Design review of a minibinder against a Parcubacteria bAvd-like protein

The target was a bAvd-like domain-containing protein from the Parcubacteria group.

Target sequence: MWHGYRNDFPKSSRYTLGDKIDSTFIHILECLFIASYQSKTEKLPMIRVAVRKTDVLKFFLRVAWELRALDNRKYALLSEKTDELGRMIGGWKKGLESKTPAR

Starting binder sequence: DEEEEDEEEEAEMEEQLIAALQVMKEILELLLEIVEEEQEESEDEEELEELKTRILFLLALIEIIIKPIPAKIPKIKNKS

Predicted structure:
């Protein structure tokens, strides 16, 4: 009886959101990879971008959950891992900032 | 002095990169499970197959990036 909510959302909207999630994921990977080749002072701008893209990834996952493309359990698992990723990249950012303290 | 700092920085950077890539791999594995479960509940949809293919491609890219790091393992000693 209540299965109608899955039929109410266009399938194209769910796949478009999947594309956004994948694209954001690629951008994070690119930022981290490029940062690995840069000097200490040049790493920080790329790591800052990676932090922002991780927040964008979390946003798209939240949107997917609100649109019921992700159930509560799947969203909770993904949120746990994306939060872990954000803490790791954020820790890297803080490490770089402490080595170049004042501007 | 500079060579010691550069080596320590490179080791720290590689550890951070590997750790982040391993978490990214775990995220992709969860996304793959989600797509595969949607394929079982839906009749075959070409769009789900495309999304699965992209996820598999990203997993393969991460595996390639991680693999160059085994050079950190000490030289092999003959155990036998």
């Amino acid at each position: 009886m209540w299965h109608g909510y899955r039929n109410d959302f266009p399938k194209s909207s769910r796949y478009t959101l999947g594309d956004k999630i994948d694209s954001t994921f690629i951008h994070i990977l690119e930022c981290l990879f490029i940062a690995s080749y840069q000097s200490k002072t040049e790493k920080l701008p790329m790591i800052r971008v990676a932090v922002r893209k991780t927040d964008v990834l979390k946003f798209f996952l939240r949107v997917a959950w609100e649109l019921r493309a992700l159930d509560n359990r799947k969203y909770a698992l993904l949120s746990e891992k994306t939060d872990e990723l954000g803490r790791m990249i954020g820790g890297w950012k803080k490490g770089l900032e402490s080595k170049t303290p004042a501007r | 002095d500079e060579e010691e700092e550069d080596e320590e920085e490179e080791a720290e950077m590689e550890e951070q990169l590997i750790a982040a890539l391993q978490v990214m791999k775990e995220i992709l594995e969860l996304l793959l499970e989600i797509v595969e479960e949607e394929q079982e509940e839906s009749e075959d949809e070409e769009e789900l197959e495309e999304l699965k293919t992209r996820i598999l491609f990203l997993l393969a890219l991460i595996e390639i990036i991680i693999k160059p790091i085994p050079a950190k393992i000490p030289k092999i000693k003959n155990k036998s």

All structures and binding outcomes here were predicted computationally, and none was measured in an assay.

The first variant was Gln16→Thr + Met24→Leu, both in the binder's first helix. Gln16 had hydrogen-bonded to and rested against the target's Trp92, while Met24 lay among the target's Phe25, Ile28, Leu29 and Leu85. Predicted affinity decreased relative to the starting design, which remained the reference. No reliable bound arrangement emerged. The shorter, branched side chains may have lacked the reach of the originals.

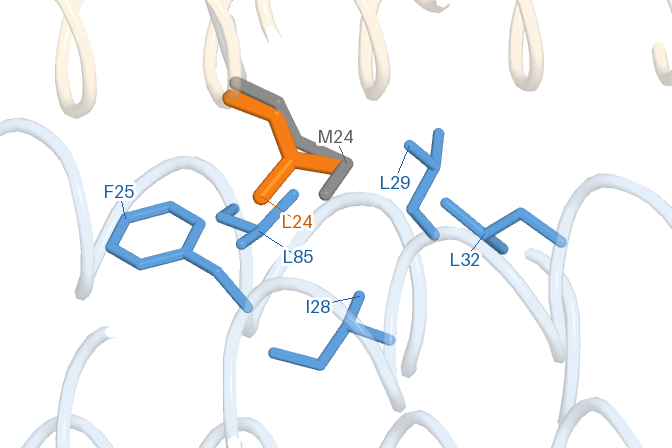
Met24→Leu beside target Phe25, Ile28, Leu29, Leu32 and Leu85, with the old side chain gray, the new one orange and target residues blue. Dashes in these pictures mark polar contacts in a single prediction; the description keeps to bonds found in a majority of the models.

Met24→Phe + Glu41→Trp + Glu45→Leu changed the same methionine and two glutamates that formed salt bridges to target Arg6 and Lys11, respectively. Predicted recognition of the target was poorer, and the variant was dropped. Again the binder could not be placed with confidence. Position 24 may need methionine's flexibility, although losing the charge pairs could also explain the result.

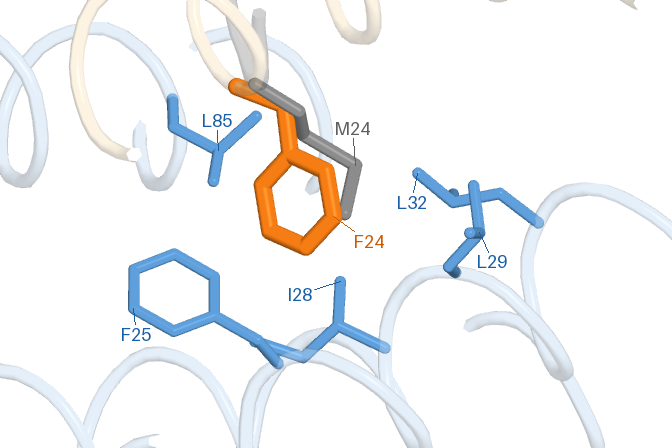
Met24→Phe with target Phe25, Ile28, Leu29, Leu32 and Leu85.

In Glu14→Lys + Glu38→Phe + Glu50→Gln, only Glu38 had a steady partner, through a salt bridge to target Arg6. Modelled binding rose, and this variant became the reference. Phe38 lay against target Arg14 and Ala69, while binder Glu41 lost its own bridge to Arg6. An aromatic ring can pack well along an arginine, which may have helped. Lys14 and Gln50 made no lasting contact, but they reduced the binder's negative charge and may have contributed.

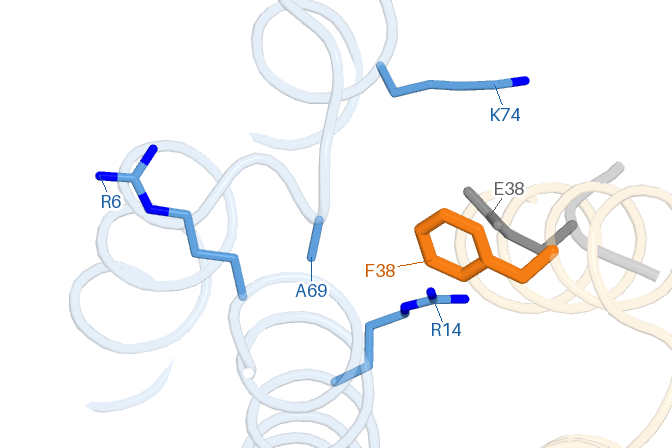
Glu38→Phe with target Arg6, Arg14, Ala69 and Lys74.

Val23→Ser + Glu26→His + Phe38→Tyr came next. Val23 had touched target Glu84, Leu85 and Met88, Glu26 had paired with Lys81 while sitting near the like-charged Glu84, and Phe38 had met Arg14 and Ala69. Predicted binding was worse than that of the reference, which stood. Ser23 kept Leu85 and Met88, and Tyr38 added contact with Lys74 and a hydrogen bond to the Ala69 backbone. His26 merely leaned on Lys81, so the lost salt bridge may have outweighed those additions.

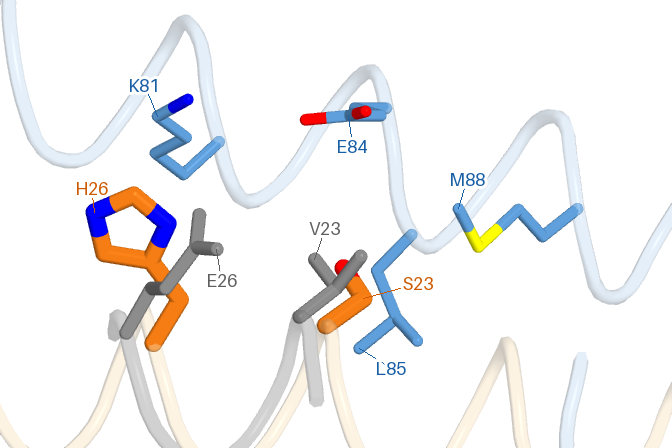
Val23→Ser + Glu26→His with target Lys81, Glu84, Leu85 and Met88.

Glu12→Val + Leu61→Asn replaced a glutamate that grazed target Lys99 and a second-helix leucine that lay against target Leu29. Computed affinity decreased, and neither replacement was kept. Both new side chains lacked a steady partner. Asparagine was probably a poor cover for the hydrophobic Leu29, and valine offered nothing to a lysine.

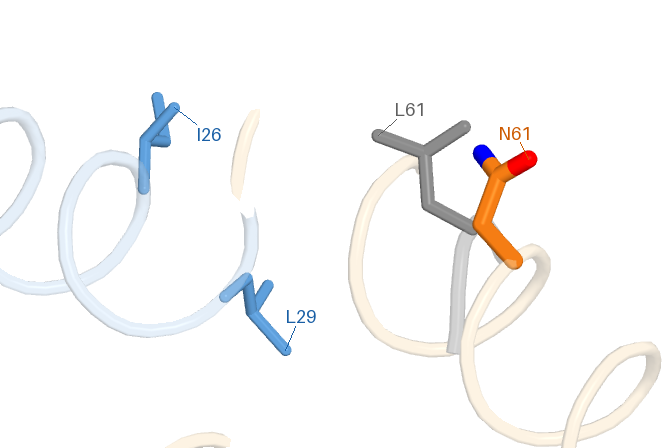
Leu61→Asn with target Ile26 and Leu29.

Val23→Ser + Leu58→Thr altered the valine beside target Glu84, Leu85 and Met88 and a second-helix leucine resting on target Ile26. Predicted recognition was better, and both replacements entered the reference. Ser23 touched only Met88, while Thr58 kept Ile26 and added a hydrogen bond to target Asp22. Binder Arg54 settled against target Asp19, though a few contacts faded, including that of binder Phe38 with Ala69. Threonine's methyl and hydroxyl plausibly suited this border between nonpolar and acidic surface, but the serine's share was unknown.

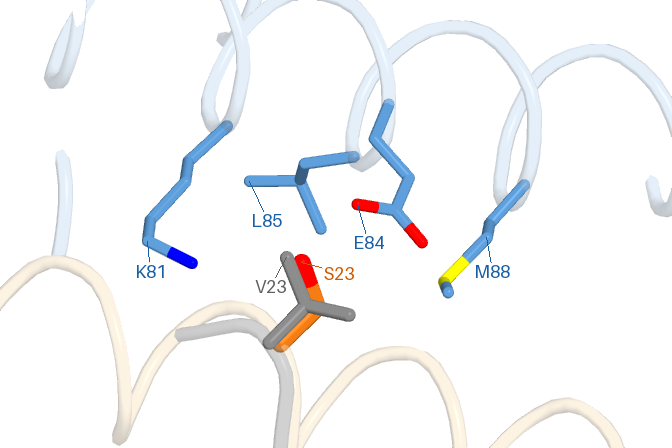
Val23→Ser with target Lys81, Glu84, Leu85 and Met88.

Leu21→Val + Glu37→Trp involved a leucine in light contact with target Leu29 and Leu32 and a glutamate bridged to target Lys74. Modelled binding dropped sharply, and the reference was unchanged. Val21 touched Leu29 and Trp37 lay along Lys74 without the charge pair, while binder Glu12 lost its bridge to target Lys99. The missing salt bridges, or valine's weaker preference for a helix, could have been responsible.

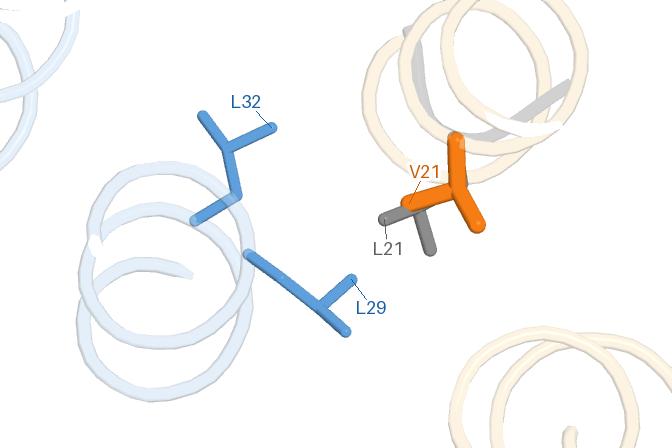
Leu21→Val with target Leu29 and Leu32.

In Ala20→Lys + Leu28→Tyr + Ser42→Glu, the alanine had brushed target Leu32, Leu85, Met88 and Ile89, the leucine had rested on Phe25, and the loop serine had skimmed Arg14. Predicted binding was far worse than that of the reference, so the variant was set aside. It yielded no dependable complex. Forcing a long, charged lysine into a hydrophobic hollow was a likely cause, and tyrosine may also have fitted Phe25 badly.

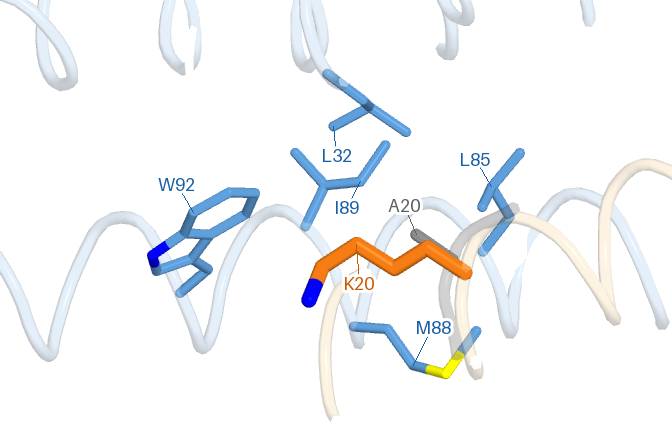
Ala20→Lys with target Leu32, Leu85, Met88, Ile89 and Trp92.

Leu17→Lys + Glu47→Trp replaced a leucine seated against target Leu32 and Trp92 and a glutamate lying on target Tyr15. Predicted affinity decreased greatly, and the reference stayed. Lys17 kept Trp92 but lost Leu32, and Trp47 still met Tyr15, although binder Leu51 no longer did. A charge probably suited the nonpolar site at 17 poorly, and the large indole may have displaced Leu51.

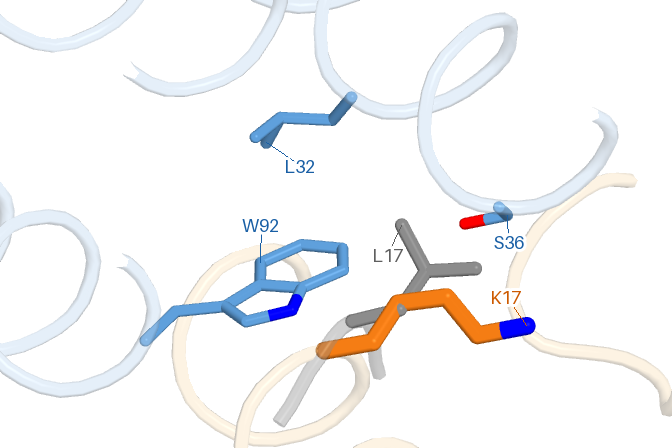
Leu17→Lys with target Leu32, Ser36 and Trp92.

Glu9→Arg + Phe38→Met + Ile69→Leu changed a glutamate paired with target Lys40, a phenylalanine now only grazing target Ala69, and a loop isoleucine with no steady partner. Computed recognition was poorer, and nothing was carried forward. Met38 packed against Ala69, binder Leu69 stayed off the target, and the bridge from binder Glu12 to Lys99 disappeared. Arg9 put a positive charge beside Lys40, and this turn from attraction to repulsion was the most evident explanation.

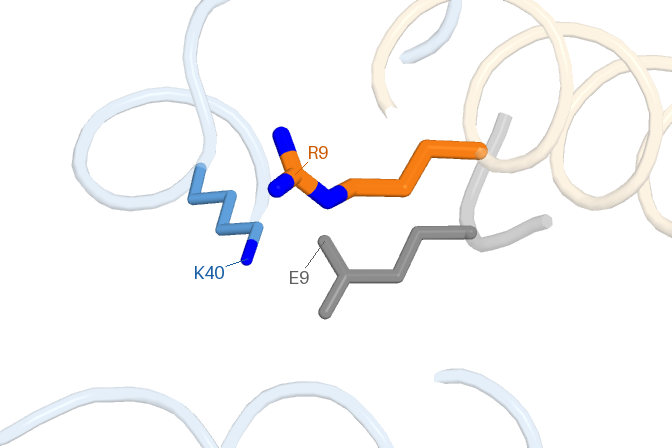
Glu9→Arg with target Lys40.

Leu17→Phe + Leu28→Phe enlarged two leucines, the first touching target Leu32 and Trp92, the second target Phe25. Modelled binding dropped steeply, and both leucines were retained. The rings kept those partners, and Phe17 also reached Phe33 and Ser36. On the binder's second helix, however, Leu51 left Tyr15 and Thr58 lost its hydrogen bond to Asp22. The added bulk may have shifted how the helices sat on the target.

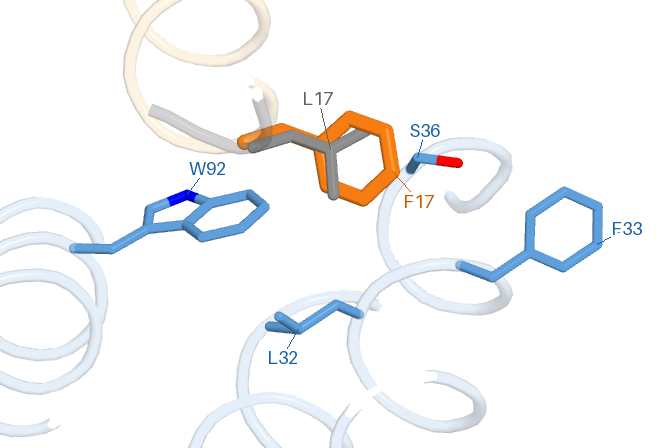
Leu17→Phe with target Leu32, Phe33, Ser36 and Trp92.

In Leu31→Phe + Arg54→Pro, the leucine had rested on target Leu78, and the arginine had bridged target Asp19 and Asp22 and hydrogen-bonded to the target's Ser23. Predicted binding was much worse than that of the reference, which was kept. Phe31 spread onto the target's Ile21, Phe25 and Leu61, but Pro54 only touched Asp22, and the Thr58 hydrogen bond vanished. Proline removed the positive charge and probably distorted the second helix, obscuring any effect of Phe31.

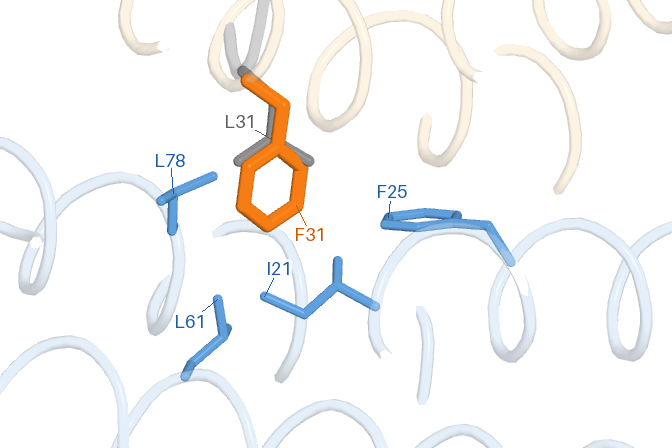
Leu31→Phe with target Ile21, Phe25, Leu61 and Leu78.

Leu17→His + Phe38→Leu + Ile62→Val altered residues that met, respectively, target Leu32 and Trp92, Ala69 (lightly) and Leu29. Computed affinity decreased by a wide margin, and the variant was discarded. His17 and Val62 kept the old partners, and Leu38 brushed Arg14 and Ala69, so the local contacts did not account for so large a loss. Taken with the lysine and phenylalanine variants, it suggested that position 17 needed both leucine's shape and its nonpolar character.

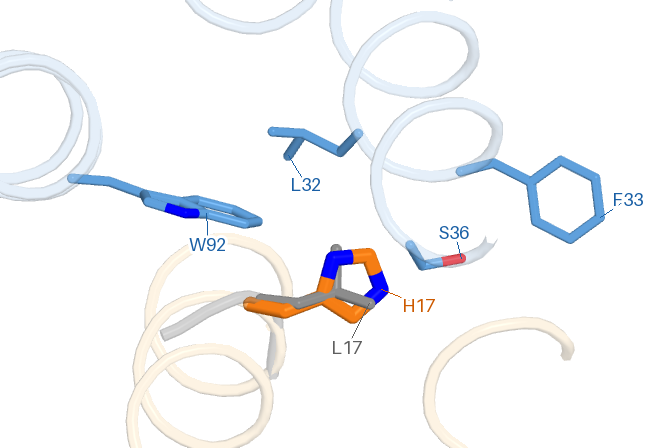
Leu17→His with target Leu32, Phe33, Ser36 and Trp92.

Leu21→Met + Leu28→Ser replaced the leucine at the edge of target Leu29 and Leu32 and the one on target Phe25. Predicted recognition was far poorer, and the reference held. Met21 engaged both target leucines more fully and Ser28 still touched Phe25, so the contacts alone gave no clear cause. Small, polar serine may have covered the ring inadequately or weakened the binder's helix.

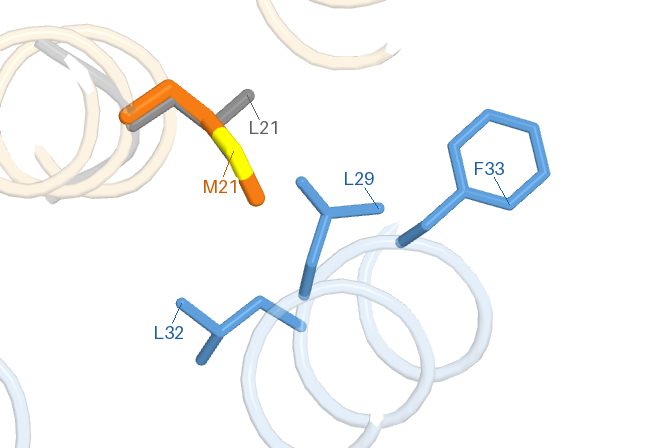
Leu21→Met with target Leu29, Leu32 and Phe33.

Phe38→Glu + Glu47→Gln + Thr58→Asp changed the ring near target Ala69, the glutamate on Tyr15, and the threonine that touched Ile26 and hydrogen-bonded to Asp22. Modelled binding dropped, and none of these was adopted. Glu38 formed a salt bridge to target Arg14, and Gln47 stayed on Tyr15. Asp58 kept Ile26 but faced Asp22 with a like charge, a repulsion that probably outweighed the new bridge.

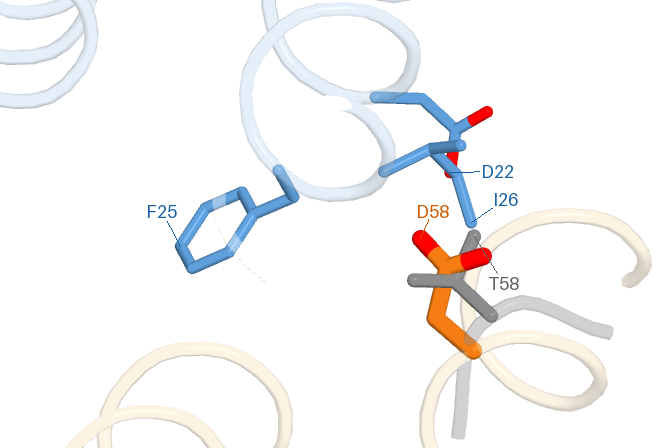
Thr58→Asp with target Asp22, Phe25 and Ile26.

Glu12→Tyr + Phe38→Leu replaced a glutamate now bridged to target Lys99 and the phenylalanine skimming target Ala69. Predicted binding was worse than that of the reference, which remained in place. Tyr12 only grazed Gly91, and Leu38 lay against Arg14. As with valine at 12, giving up the acid near Lys99 may have been costly, though the loss of the ring at 38 could also have mattered.

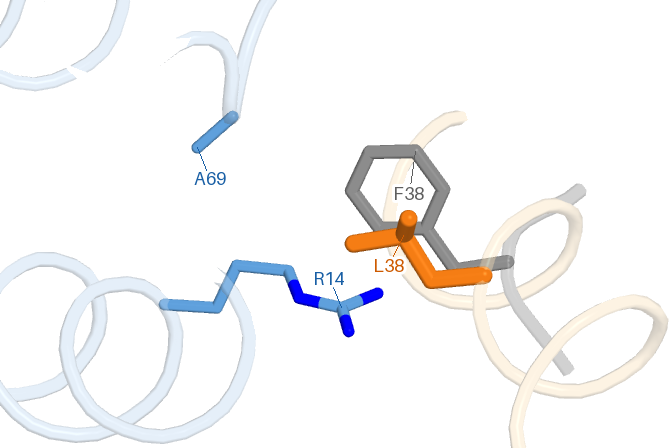
Phe38→Leu with target Arg14 and Ala69.

Ala20→Val + Arg54→Lys changed the alanine loosely facing target Leu32, Leu85, Met88 and Ile89 and the arginine engaging target Asp19, Asp22 and Ser23. Predicted affinity increased, and the variant became the reference. Val20 packed against Ile89 and Trp92, while Lys54 kept the bridge to Asp19 and hydrogen-bonded to Tyr15. Valine probably filled spare hydrophobic space as lysine preserved the positive charge, but their effects could not be separated.

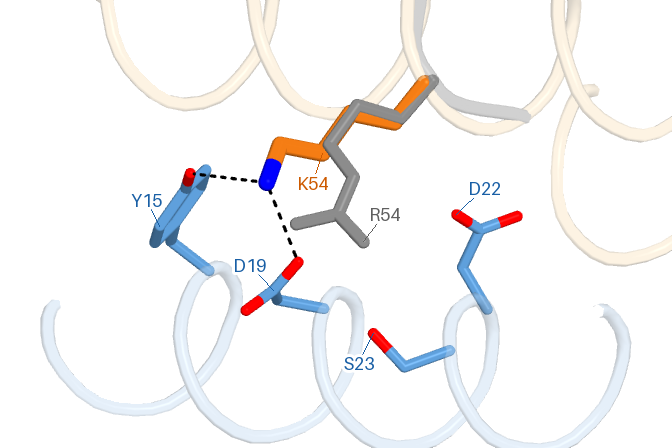
Arg54→Lys with target Tyr15, Asp19, Asp22 and Ser23.

This variant was the best overall, with a confidently modelled interface and predicted binding far better than at the start. It carried Glu14→Lys + Ala20→Val + Val23→Ser + Glu38→Phe + Glu50→Gln + Arg54→Lys + Leu58→Thr.

Final binder sequence: DEEEEDEEEEAEMKEQLIAVLQSMKEILELLLEIVEEFQEESEDEEELEQLKTKILFTLALIEIIIKPIPAKIPKIKNKS

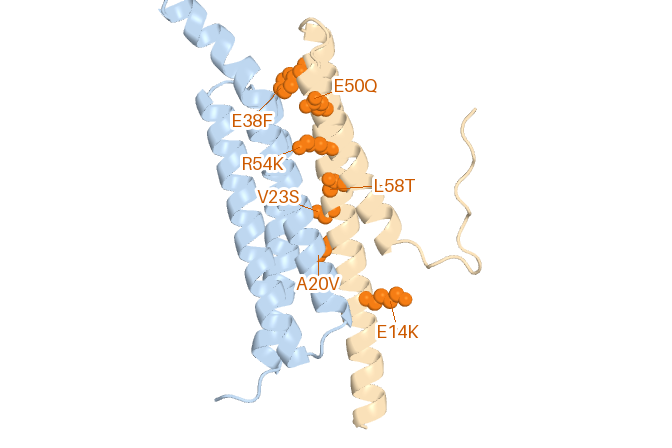
The whole final complex, with the target pale blue, the binder pale orange and the side chains that differ from the start as orange spheres.

The predictions favored a hydrophobic stripe along the binder's first helix, although no replacement was tested alone and each preference is an inference. Leu17 and a modest nonpolar side chain such as Val20 suited the patch around target Leu32, Ile89 and Trp92, flanked by binder Met13 and Gln16. Flexible Met24 and Leu28 suited the surface around target Phe25. Binder Ile27, Leu30, Leu31 and Ile34 continued the stripe over target Leu85 and Leu78, and Phe38 ended it against Arg14 and Lys74.

At the rim, the predictions favored complementary charge: binder glutamates at 9, 12, 26 and 37 faced target Lys40, Lys99, Lys81 and Lys74, respectively. The second helix did best with a positive residue at 54 for target Asp19, a neutral hydroxyl at 58 for Asp22, and nonpolar residues at 61 and 62 near Leu29. They disfavored variants that placed like charges beside target Lys40 or Asp22, buried a lysine at binder 17 or 20, put proline in the second helix, or replaced the leucines at 17, 21 and 28, even when the new side chains touched more of the target.